# Engineering a nanobody against an ABM domain-containing protein from Sphingobium

Target sequence: MSALSGRRIAGDHFVIYVRFTLNPGMREAYLALVKPVLEGIASDPLCKTTIVHTDDENPDDIVLYEIWEGTRERFMREETVKPYRADYARTLPSLLAKPAEAHWLRPTAEWYSAMLPTDGPA

Starting nanobody, numbered sequentially rather than by an antibody scheme: QVQLVETGGGLVQPGGSLRLSCTASGFTSSFSAMTWYRQAPGKQRELVAVILVVLGLTNYTDSVRGRFTISRDNTKNMVYLQMNSLKPEDTAVYYCNVGGSDSWGQGTQVTVSS

Predicted complex (target, then binder):
Amino acid sequence: MSALSGRRIAGDHFVIYVRFTLNPGMREAYLALVKPVLEGIASDPLCKTTIVHTDDENPDDIVLYEIWEGTRERFMREETVKPYRADYARTLPSLLAKPAEAHWLRPTAEWYSAMLPTDGPA
Amino acid sequence: QVQLVETGGGLVQPGGSLRLSCTASGFTSSFSAMTWYRQAPGKQRELVAVILVVLGLTNYTDSVRGRFTISRDNTKNMVYLQMNSLKPEDTAVYYCNVGGSDSWGQGTQVTVSS
């Protein structure tokens, strides 16, 4: 698609994509476990968005899509040690049926529907 | 309270391989990352590789990317560094660390010499 010229992403961002495959029946346990982390990152201005997904074809999977500002190195050094992540880091491995599938992604462009106002309706 | 023990170092010829291991014990807090550092004589300790405990994501300093692989045993608090295509400039004492810890082990010496 050499003709694609999407909107440039503002600032320096990276994306964490992760798929967790949970042990059977652990979805609600996972959601309870991650809730304090989601609430904690609300006070971190470097977290731009975090979307938690279920997968219709894989009922024991959870997919997270996280957009962060800054560098991977700063995230790994500073964010991963936040107190609100302590229980998550300790407990999550016991809920997983297999190792997480995770990727560093770099957003390069985004497009929005022409039907969506950029300023929002009044 | 965290105790770190590095093993697997040794003398190896250029182009050779070594696998380092780090055993971490004495945990009373969670750790989100495990890291390998190295320190060559007369130099500051530098980051080599890091792995996020939960996600398994890795990152490397440029001089080792493609040659070194950090990995973790998900059932244990162990981390490994597979070092391939070793060069004389990789000669250093290698240390592991867990995120948020001020504790360091004795390290393990890696010497790459013809």
């Amino acid at each position: 698609m050499s003709a694609l010229s999407g909107r440039r992403i503002a600032g320096d961002h990276f994306v964490i994509y992760v798929r967790f495959t949970l042990n059977p029946g652990m979805r609600e346990a996972y959601l309870a476990l991650v809730k304090p982390v989601l609430e904690g990152i609300a006070s971190d201005p470097l977290c731009k968005t975090t979307i938690v997904h279920t997968d219709d074809e894989n009922p024991d999977d959870i997919v997270l899509y996280e957009i962060w500002e800054g560098t991977r190195e700063r995230f790994m050094r500073e964010e991963t040690v936040k107190p609100y992540r302590a229980d998550y880091a300790r407990t999550l491995p016991s809920l997983l049926a297999k190792p997480a599938e995770a990727h560093w992604l770099r957003p390069t462009a985004e497009w929005y529907s022409a039907m969506l106002p950029t300023d929002g309706p009044a | 309270q965290v105790q770190l023990v590095e093993t697997g170092g040794g003398l190896v010829q250029p182009g050779g391989s070594l696998r380092l291991s780090c055993t971490a014990s004495g945990f009373t807090s969670s750790f989100s990352a495990m890291t390998w550092y190295r320190q060559a004589p007369g130099k500051q300790r530098e980051l080599v590789a890091v792995i996020l405990v939960v996600l398994g994501l890795t990152n490397y300093t440029d001089s080792v990317r493609g040659r070194f692989t950090i990995s973790r045993d998900n059932t244990k608090n162990m981390v490994y560094l597979q070092m391939n295509s070793l060069k004389p400039e990789d000669t250093a004492v290698y240390y592991c660390n867990v995120g948020g810890s001020d504790s360091w082990g004795q390290g393990t010496q890696v010497t790459v010499s013809s």

Every structure and binding outcome below was predicted by computation, not measured.

## 1. L52K and L57P

Relative to the starting design, which served as the template, L52K with L57P was predicted to strongly disfavor complex formation. Both leucines lay in the binder's CDR2 loop, L52 against the target's helical M76 and L57 against its strand residues A102, H103 and W104. The mutant could not be placed confidently on the target. Lysine added charge and proline restricted the backbone, and either may have been responsible.

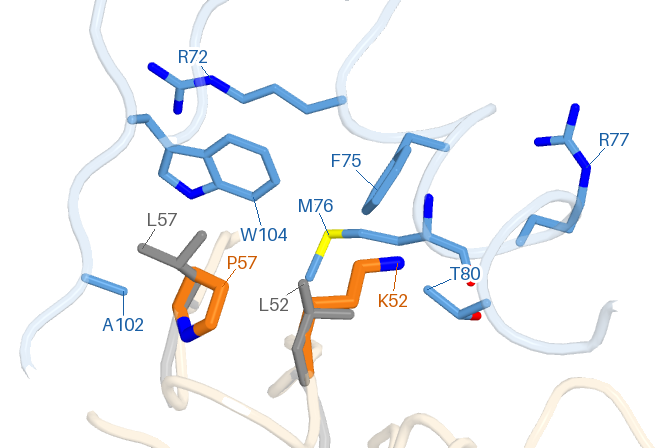
L52K and L57P overlaid on the template's pose near target M76, A102 and W104, with old side chains gray, new ones orange and target residues blue. Dashes in these pictures mark polar contacts in a single prediction; a bond that most other predictions lack is treated as absent in the text.

## 2. L52P

For this binder, L52P was predicted to hinder binding severely. Leucine had rested against target M76, whereas the proline mutant had no reliable bound position. Proline lacks an amide hydrogen and allows few backbone angles, so it may have distorted CDR2.

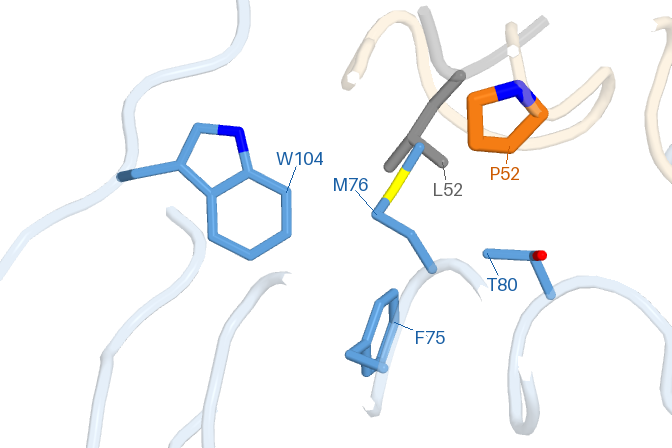
L52P beside target F75, M76, T80 and W104.

## 3. S30V and N59R

With S30V and N59R, predicted affinity fell sharply. In the template, S30 of CDR1 had hydrogen-bonded to the backbone of target A86, while N59 of CDR2 had hydrogen-bonded to target E73 and touched M76. Valine had no hydroxyl to offer. Arginine might in principle have paired with E73, but no dependable complex emerged, and the two effects could not be separated.

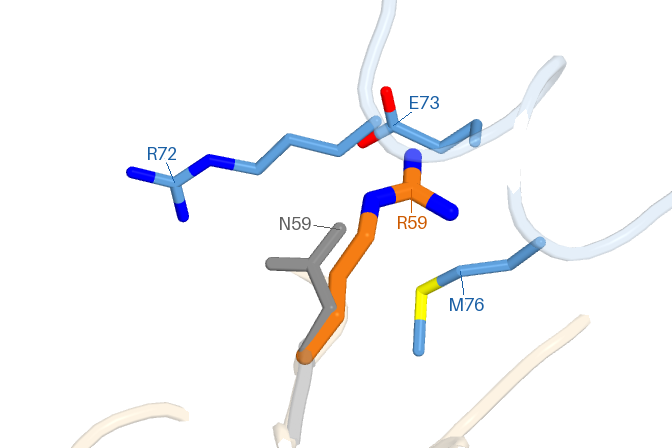
N59R overlaid on the template's pose near target R72, E73 and M76.

## 4. S30Y and T58S

Compared with the template, S30Y with T58S appeared in the prediction to disfavor the complex, and the binder's placement became uncertain. Tyrosine put a large ring where a small serine had met target A86. The binder's T58 had bonded to target W104 through its backbone, which serine could also do. That made tyrosine the likelier cause, although it was not tested alone.

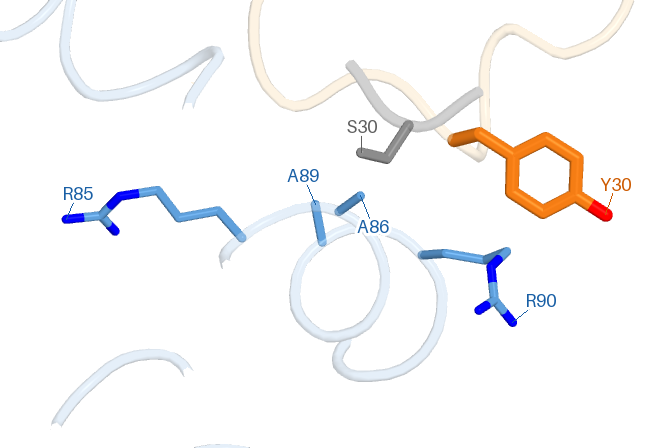
S30Y beside target R85, A86, A89 and R90.

## 5. L52Y

The swap L52Y was expected to hinder binding greatly. The leucine's contact with target M76 gave way to an unresolved binding arrangement. A rigid aromatic ring may have been too bulky to settle against this helix.

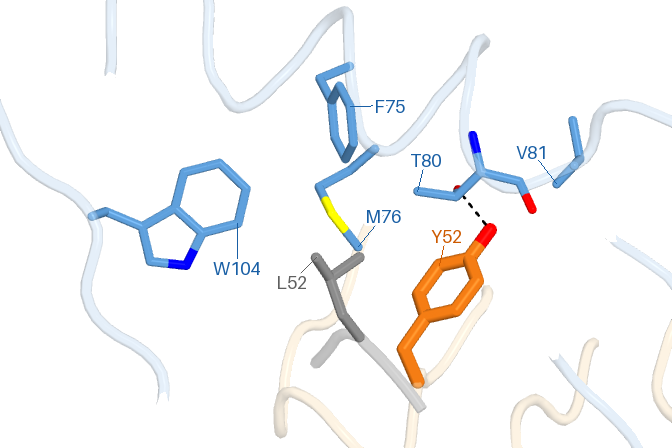
L52Y beside target F75, M76, T80, V81 and W104.

## 6. L57F and G100R

Combining L57F with G100R sent computed affinity far down. The binder's L57 had lain along the target strand from A102 to W104, while its G100, in CDR3, had only grazed target V81. Phenylalanine kept the hydrophobic character but changed the shape, and arginine added bulk and charge. With no trustworthy model of the complex, neither could be singled out.

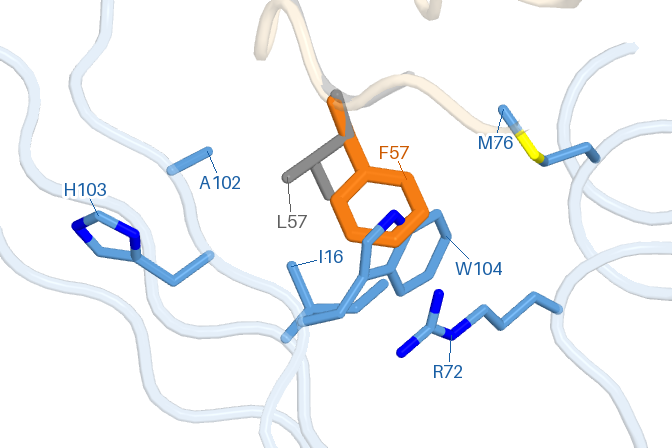
L57F overlaid on the template's pose near target I16, A102, H103 and W104.

## 7. L52W and L55F

Relative to the template, L52W with L55F was predicted to disfavor association heavily. These CDR2 leucines had met different parts of the target, L52 at M76 and L55 at the strand residues V18 and F20. Both replacements were larger aromatics, and the mutant found no convincing fit, perhaps because of crowding.

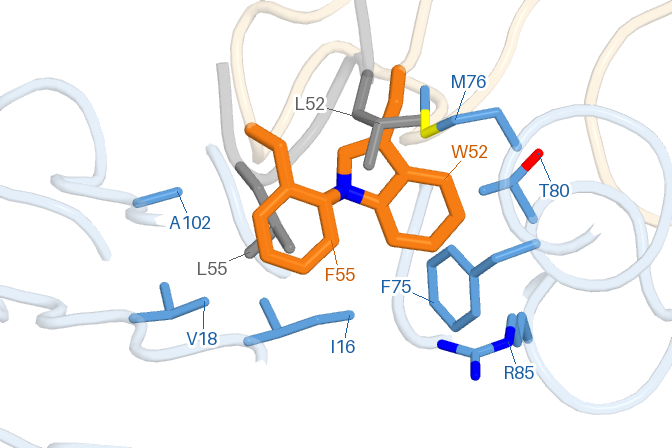
L52W and L55F beside target V18, F75, M76, T80 and A102.

## 8. F31M and L57Y

For this binder, F31M with L57Y was a major hindrance to predicted binding and left the docking uncertain. F31 of CDR1 had only brushed target A89, whereas the binder's L57 had packed along the strand bearing W104. A second aromatic at position 57 had now accompanied a steep loss, but again alongside another swap.

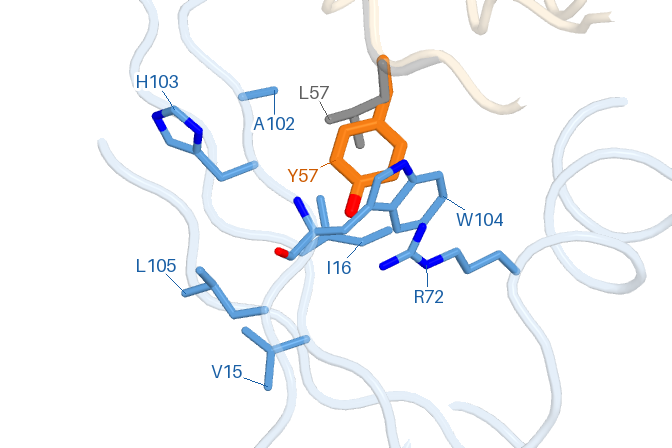
L57Y overlaid on the template's pose near target I16, A102, H103 and W104.

## 9. L52K

With L52K alone, modelled affinity dropped steeply. No secure placement replaced the leucine's packing against target M76. A positive charge may have been unwelcome on a helix that also carried target R77. The result showed that lysine was enough to produce a loss like that of the first mutant, leaving the effect of L57P unknown.

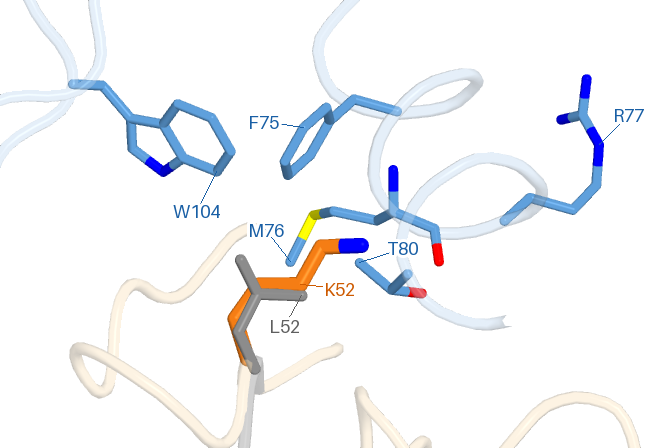
L52K overlaid on the template's pose near target F75, M76, R77 and T80.

## 10. L52D

Relative to the template, L52D seemed to leave predicted complex formation about the same. Aspartate still packed against target M76. Elsewhere, the binder's L57 gained contact with target I16, while its S30 stopped packing against A86 and its V54 left F20 and L92.

Aspartate branches at the same carbon as leucine, so a similar shape may have mattered more here than hydrophobicity. The swap was not carried forward.

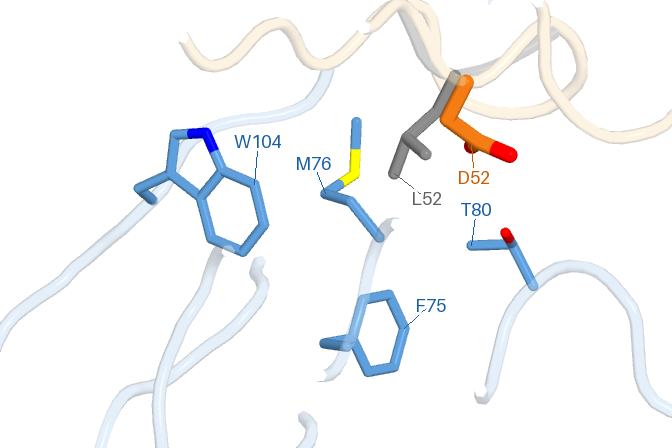
L52D beside target F75, M76, T80 and W104.

## 11. F31I and L52V

The pair F31I and L52V was predicted to hinder binding, and the mutant's position on the target was poorly defined. Valine is shorter than leucine and branches nearer the backbone, so it may not have reached target M76. The binder's F31 had made only glancing contact with target A89, but its replacement could still have altered CDR1.

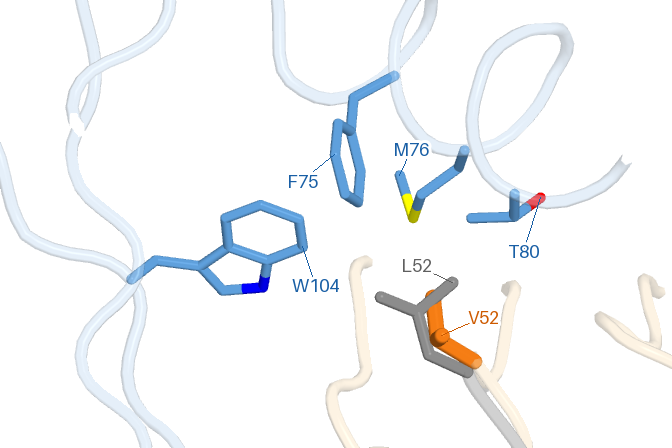
L52V beside target F75, M76, T80 and W104.

## 12. T58W and G100D

After T58W and G100D, expected affinity was much lower, and no credible complex was obtained. The binder's T58 had held target W104 through a backbone hydrogen bond, and its G100 had scarcely met V81. Neither contact depended on a side chain, so the contacts did not explain the loss. A change in loop conformation was one possibility.

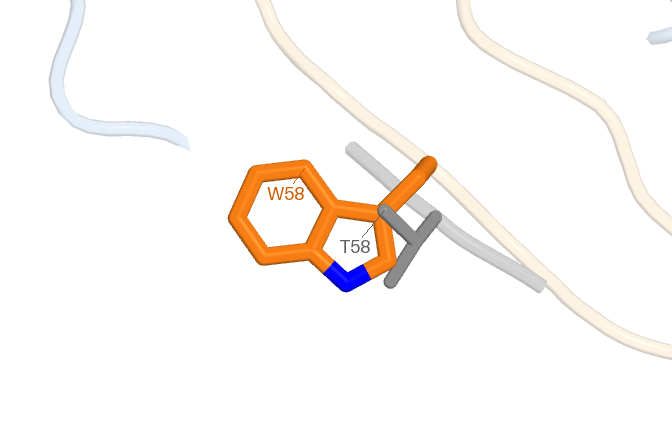
T58W, with no target residue close enough to be drawn.

## 13. L52Y and L55G

Set against the template, L52Y with L55G was computed to disfavor the complex strongly. Glycine removed the side chain that had covered target V18 and F20, and the binding geometry could not be established. Tyrosine facing target M76 had already caused a large predicted loss by itself, so this mutant revealed little about glycine, except that it offered no rescue.

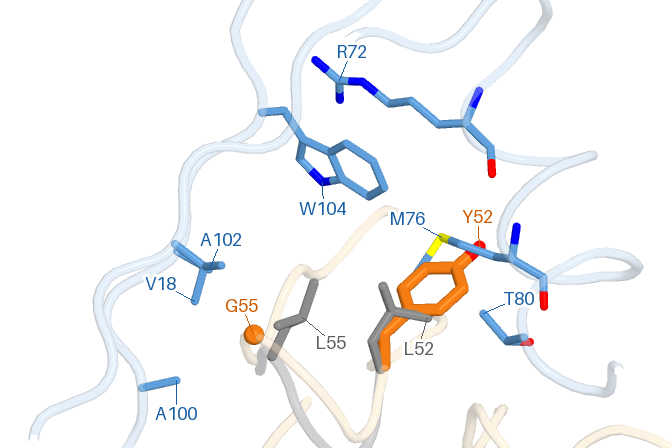
L52Y and L55G overlaid on the template's pose near target V18, M76, T80 and W104.

## 14. L55M and L57F

For this binder, L55M with L57F hindered modelled binding badly. Both swaps preserved hydrophobicity, at sites facing target V18 and F20 and target A102 to W104, respectively. The mutant nevertheless lacked a reliable pose, which suggested that these strands required a particular shape as well as a nonpolar partner.

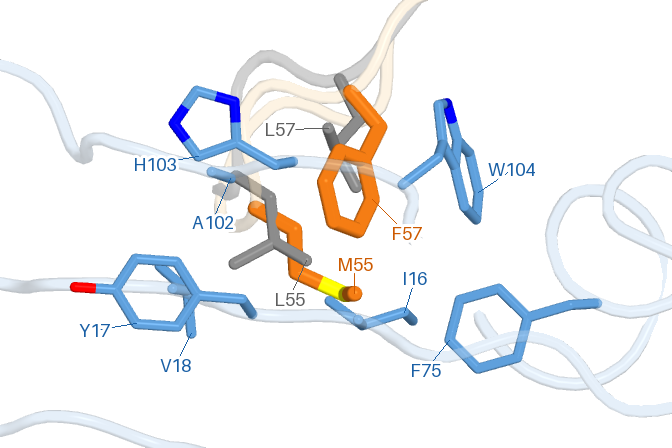
L55M and L57F overlaid on the template's pose near target I16, V18, A102 and W104.

## 15. L55F

With L55F alone, predicted affinity went down. Leucine had packed against target V18 and F20, but the phenylalanine mutant could not be docked with confidence. The flat, larger ring probably suited that surface less well. The loss was milder than when L52W accompanied this swap, implying that tryptophan had added a penalty of its own.

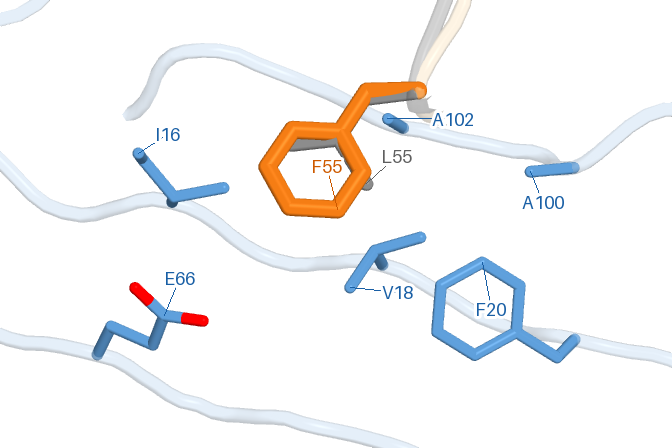
L55F beside target I16, V18, F20 and A102.

## 16. S30G and L52M

Relative to the template, S30G with L52M was predicted to favor complex formation. Where leucine had packed only against target M76, methionine also reached F75 and T80. Glycine gave up the serine's hydrogen bond to target A86 and merely skimmed A86, A89 and R90. The binder's framework residue L47 gained contact with target R77, while its V54 exchanged F20 and A89 for P93.

Methionine, flexible and uncharged, plausibly followed the helix surface in a way that rings and lysine could not. Neither swap was tested alone, however, so the credit belonged to the pair. This mutant became the template.

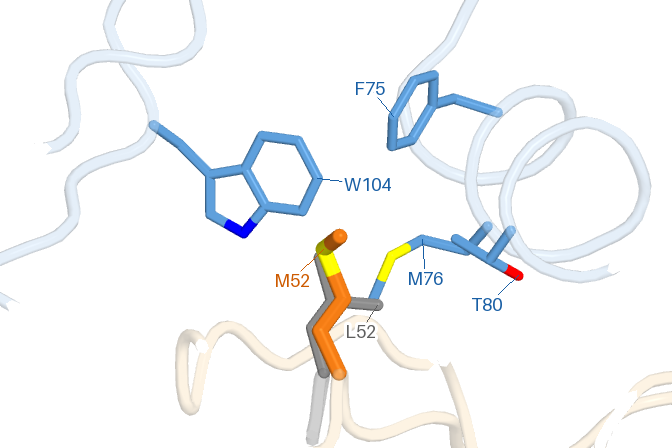
L52M beside target F75, M76, T80 and W104.

## 17. S32L and G99E

For the new template, S32L with G99E helped predicted binding. S32 of CDR1 had touched target T80 and hydrogen-bonded to its backbone. Leucine lost that bond but packed against T80, R85 and A89. In CDR3, G99 had grazed target V81, and glutamate lay lightly against M76, R77, T80 and V81 without forming a salt bridge. Meanwhile, the binder's L47, M52 and N59 lost their packing against target R77, T80 and M76, respectively.

Broader nonpolar contact and an acidic group near an arginine could each have contributed. Both swaps were carried into the template.

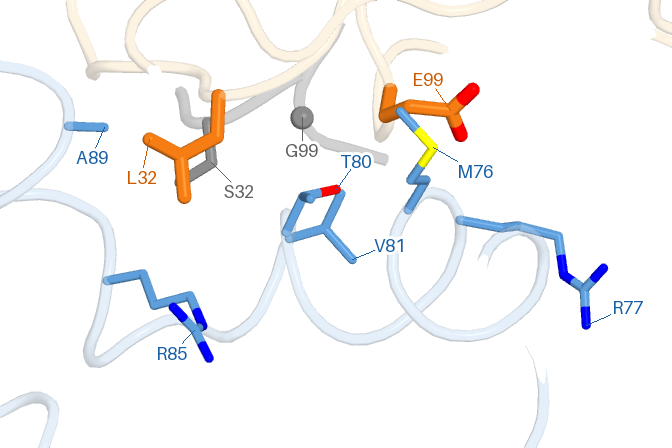
S32L and G99E beside target M76, R77, T80, V81, R85 and A89.

## 18. V50I

With V50I, computed affinity rose above that of the template. Isoleucine at this CDR2 position packed against target M76, as valine had, and the binder's E99 now formed a salt bridge with target R77. The extra carbon may have tightened the fit and shifted the binder enough to bring the charges together. The swap was kept.

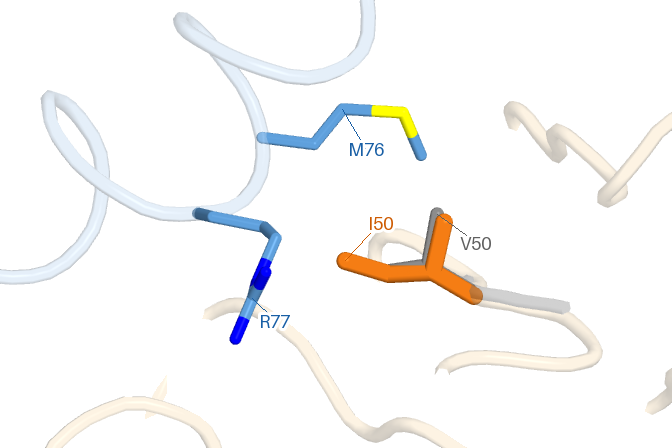
V50I beside target M76 and R77.

## The resulting design

The best design carried S30G, S32L, V50I, L52M and G99E. It was predicted to bind far better than the starting nanobody, although its interface was modelled with only moderate confidence.

Final sequence: QVQLVETGGGLVQPGGSLRLSCTASGFTSGFLAMTWYRQAPGKQRELVAIIMVVLGLTNYTDSVRGRFTISRDNTKNMVYLQMNSLKPEDTAVYYCNVEGSDSWGQGTQVTVSS

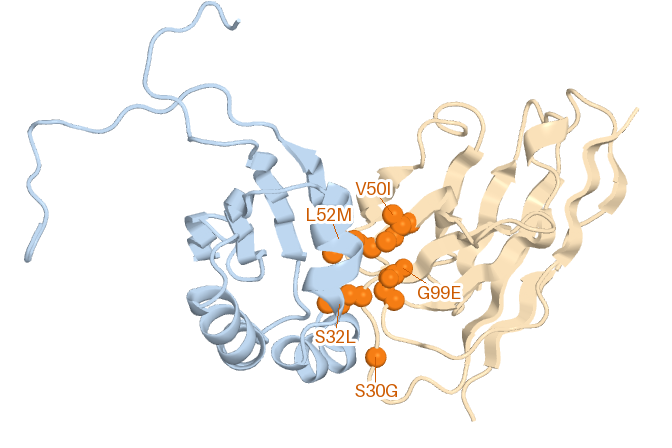
The whole final complex, with the target pale blue, the binder pale orange and side chains that differ from the start shown as orange spheres.

## What the predictions favored on this target

Along the target's helices, the predictions favored nonaromatic, hydrophobic side chains. Binder I50 and M52 shared target M76, with M52 also reaching F75. Binder L32 covered target T80, R85 and A89, and binder V54 met L92. Target R77 was partnered by an acidic residue, binder E99, and by packing from framework L47. Binder position 30 accepted glycine, so its hydrogen bond appeared dispensable in that context.

On the target's strands, the predictions favored keeping the original residues: binder L55 against V18 and F20, binder L57 against A102, H103 and W104, and the backbone of binder T58 bonded to W104.

The clearest swaps to avoid were proline, lysine or tyrosine at binder position 52 and phenylalanine at 55, each of which lowered predicted affinity by itself. Charge was not excluded altogether, since aspartate at 52 was tolerated. Every mutant altered at binder position 31, 57, 58, 59 or 100 also fared worse in the predictions, but always with a second swap, so those warnings were less certain.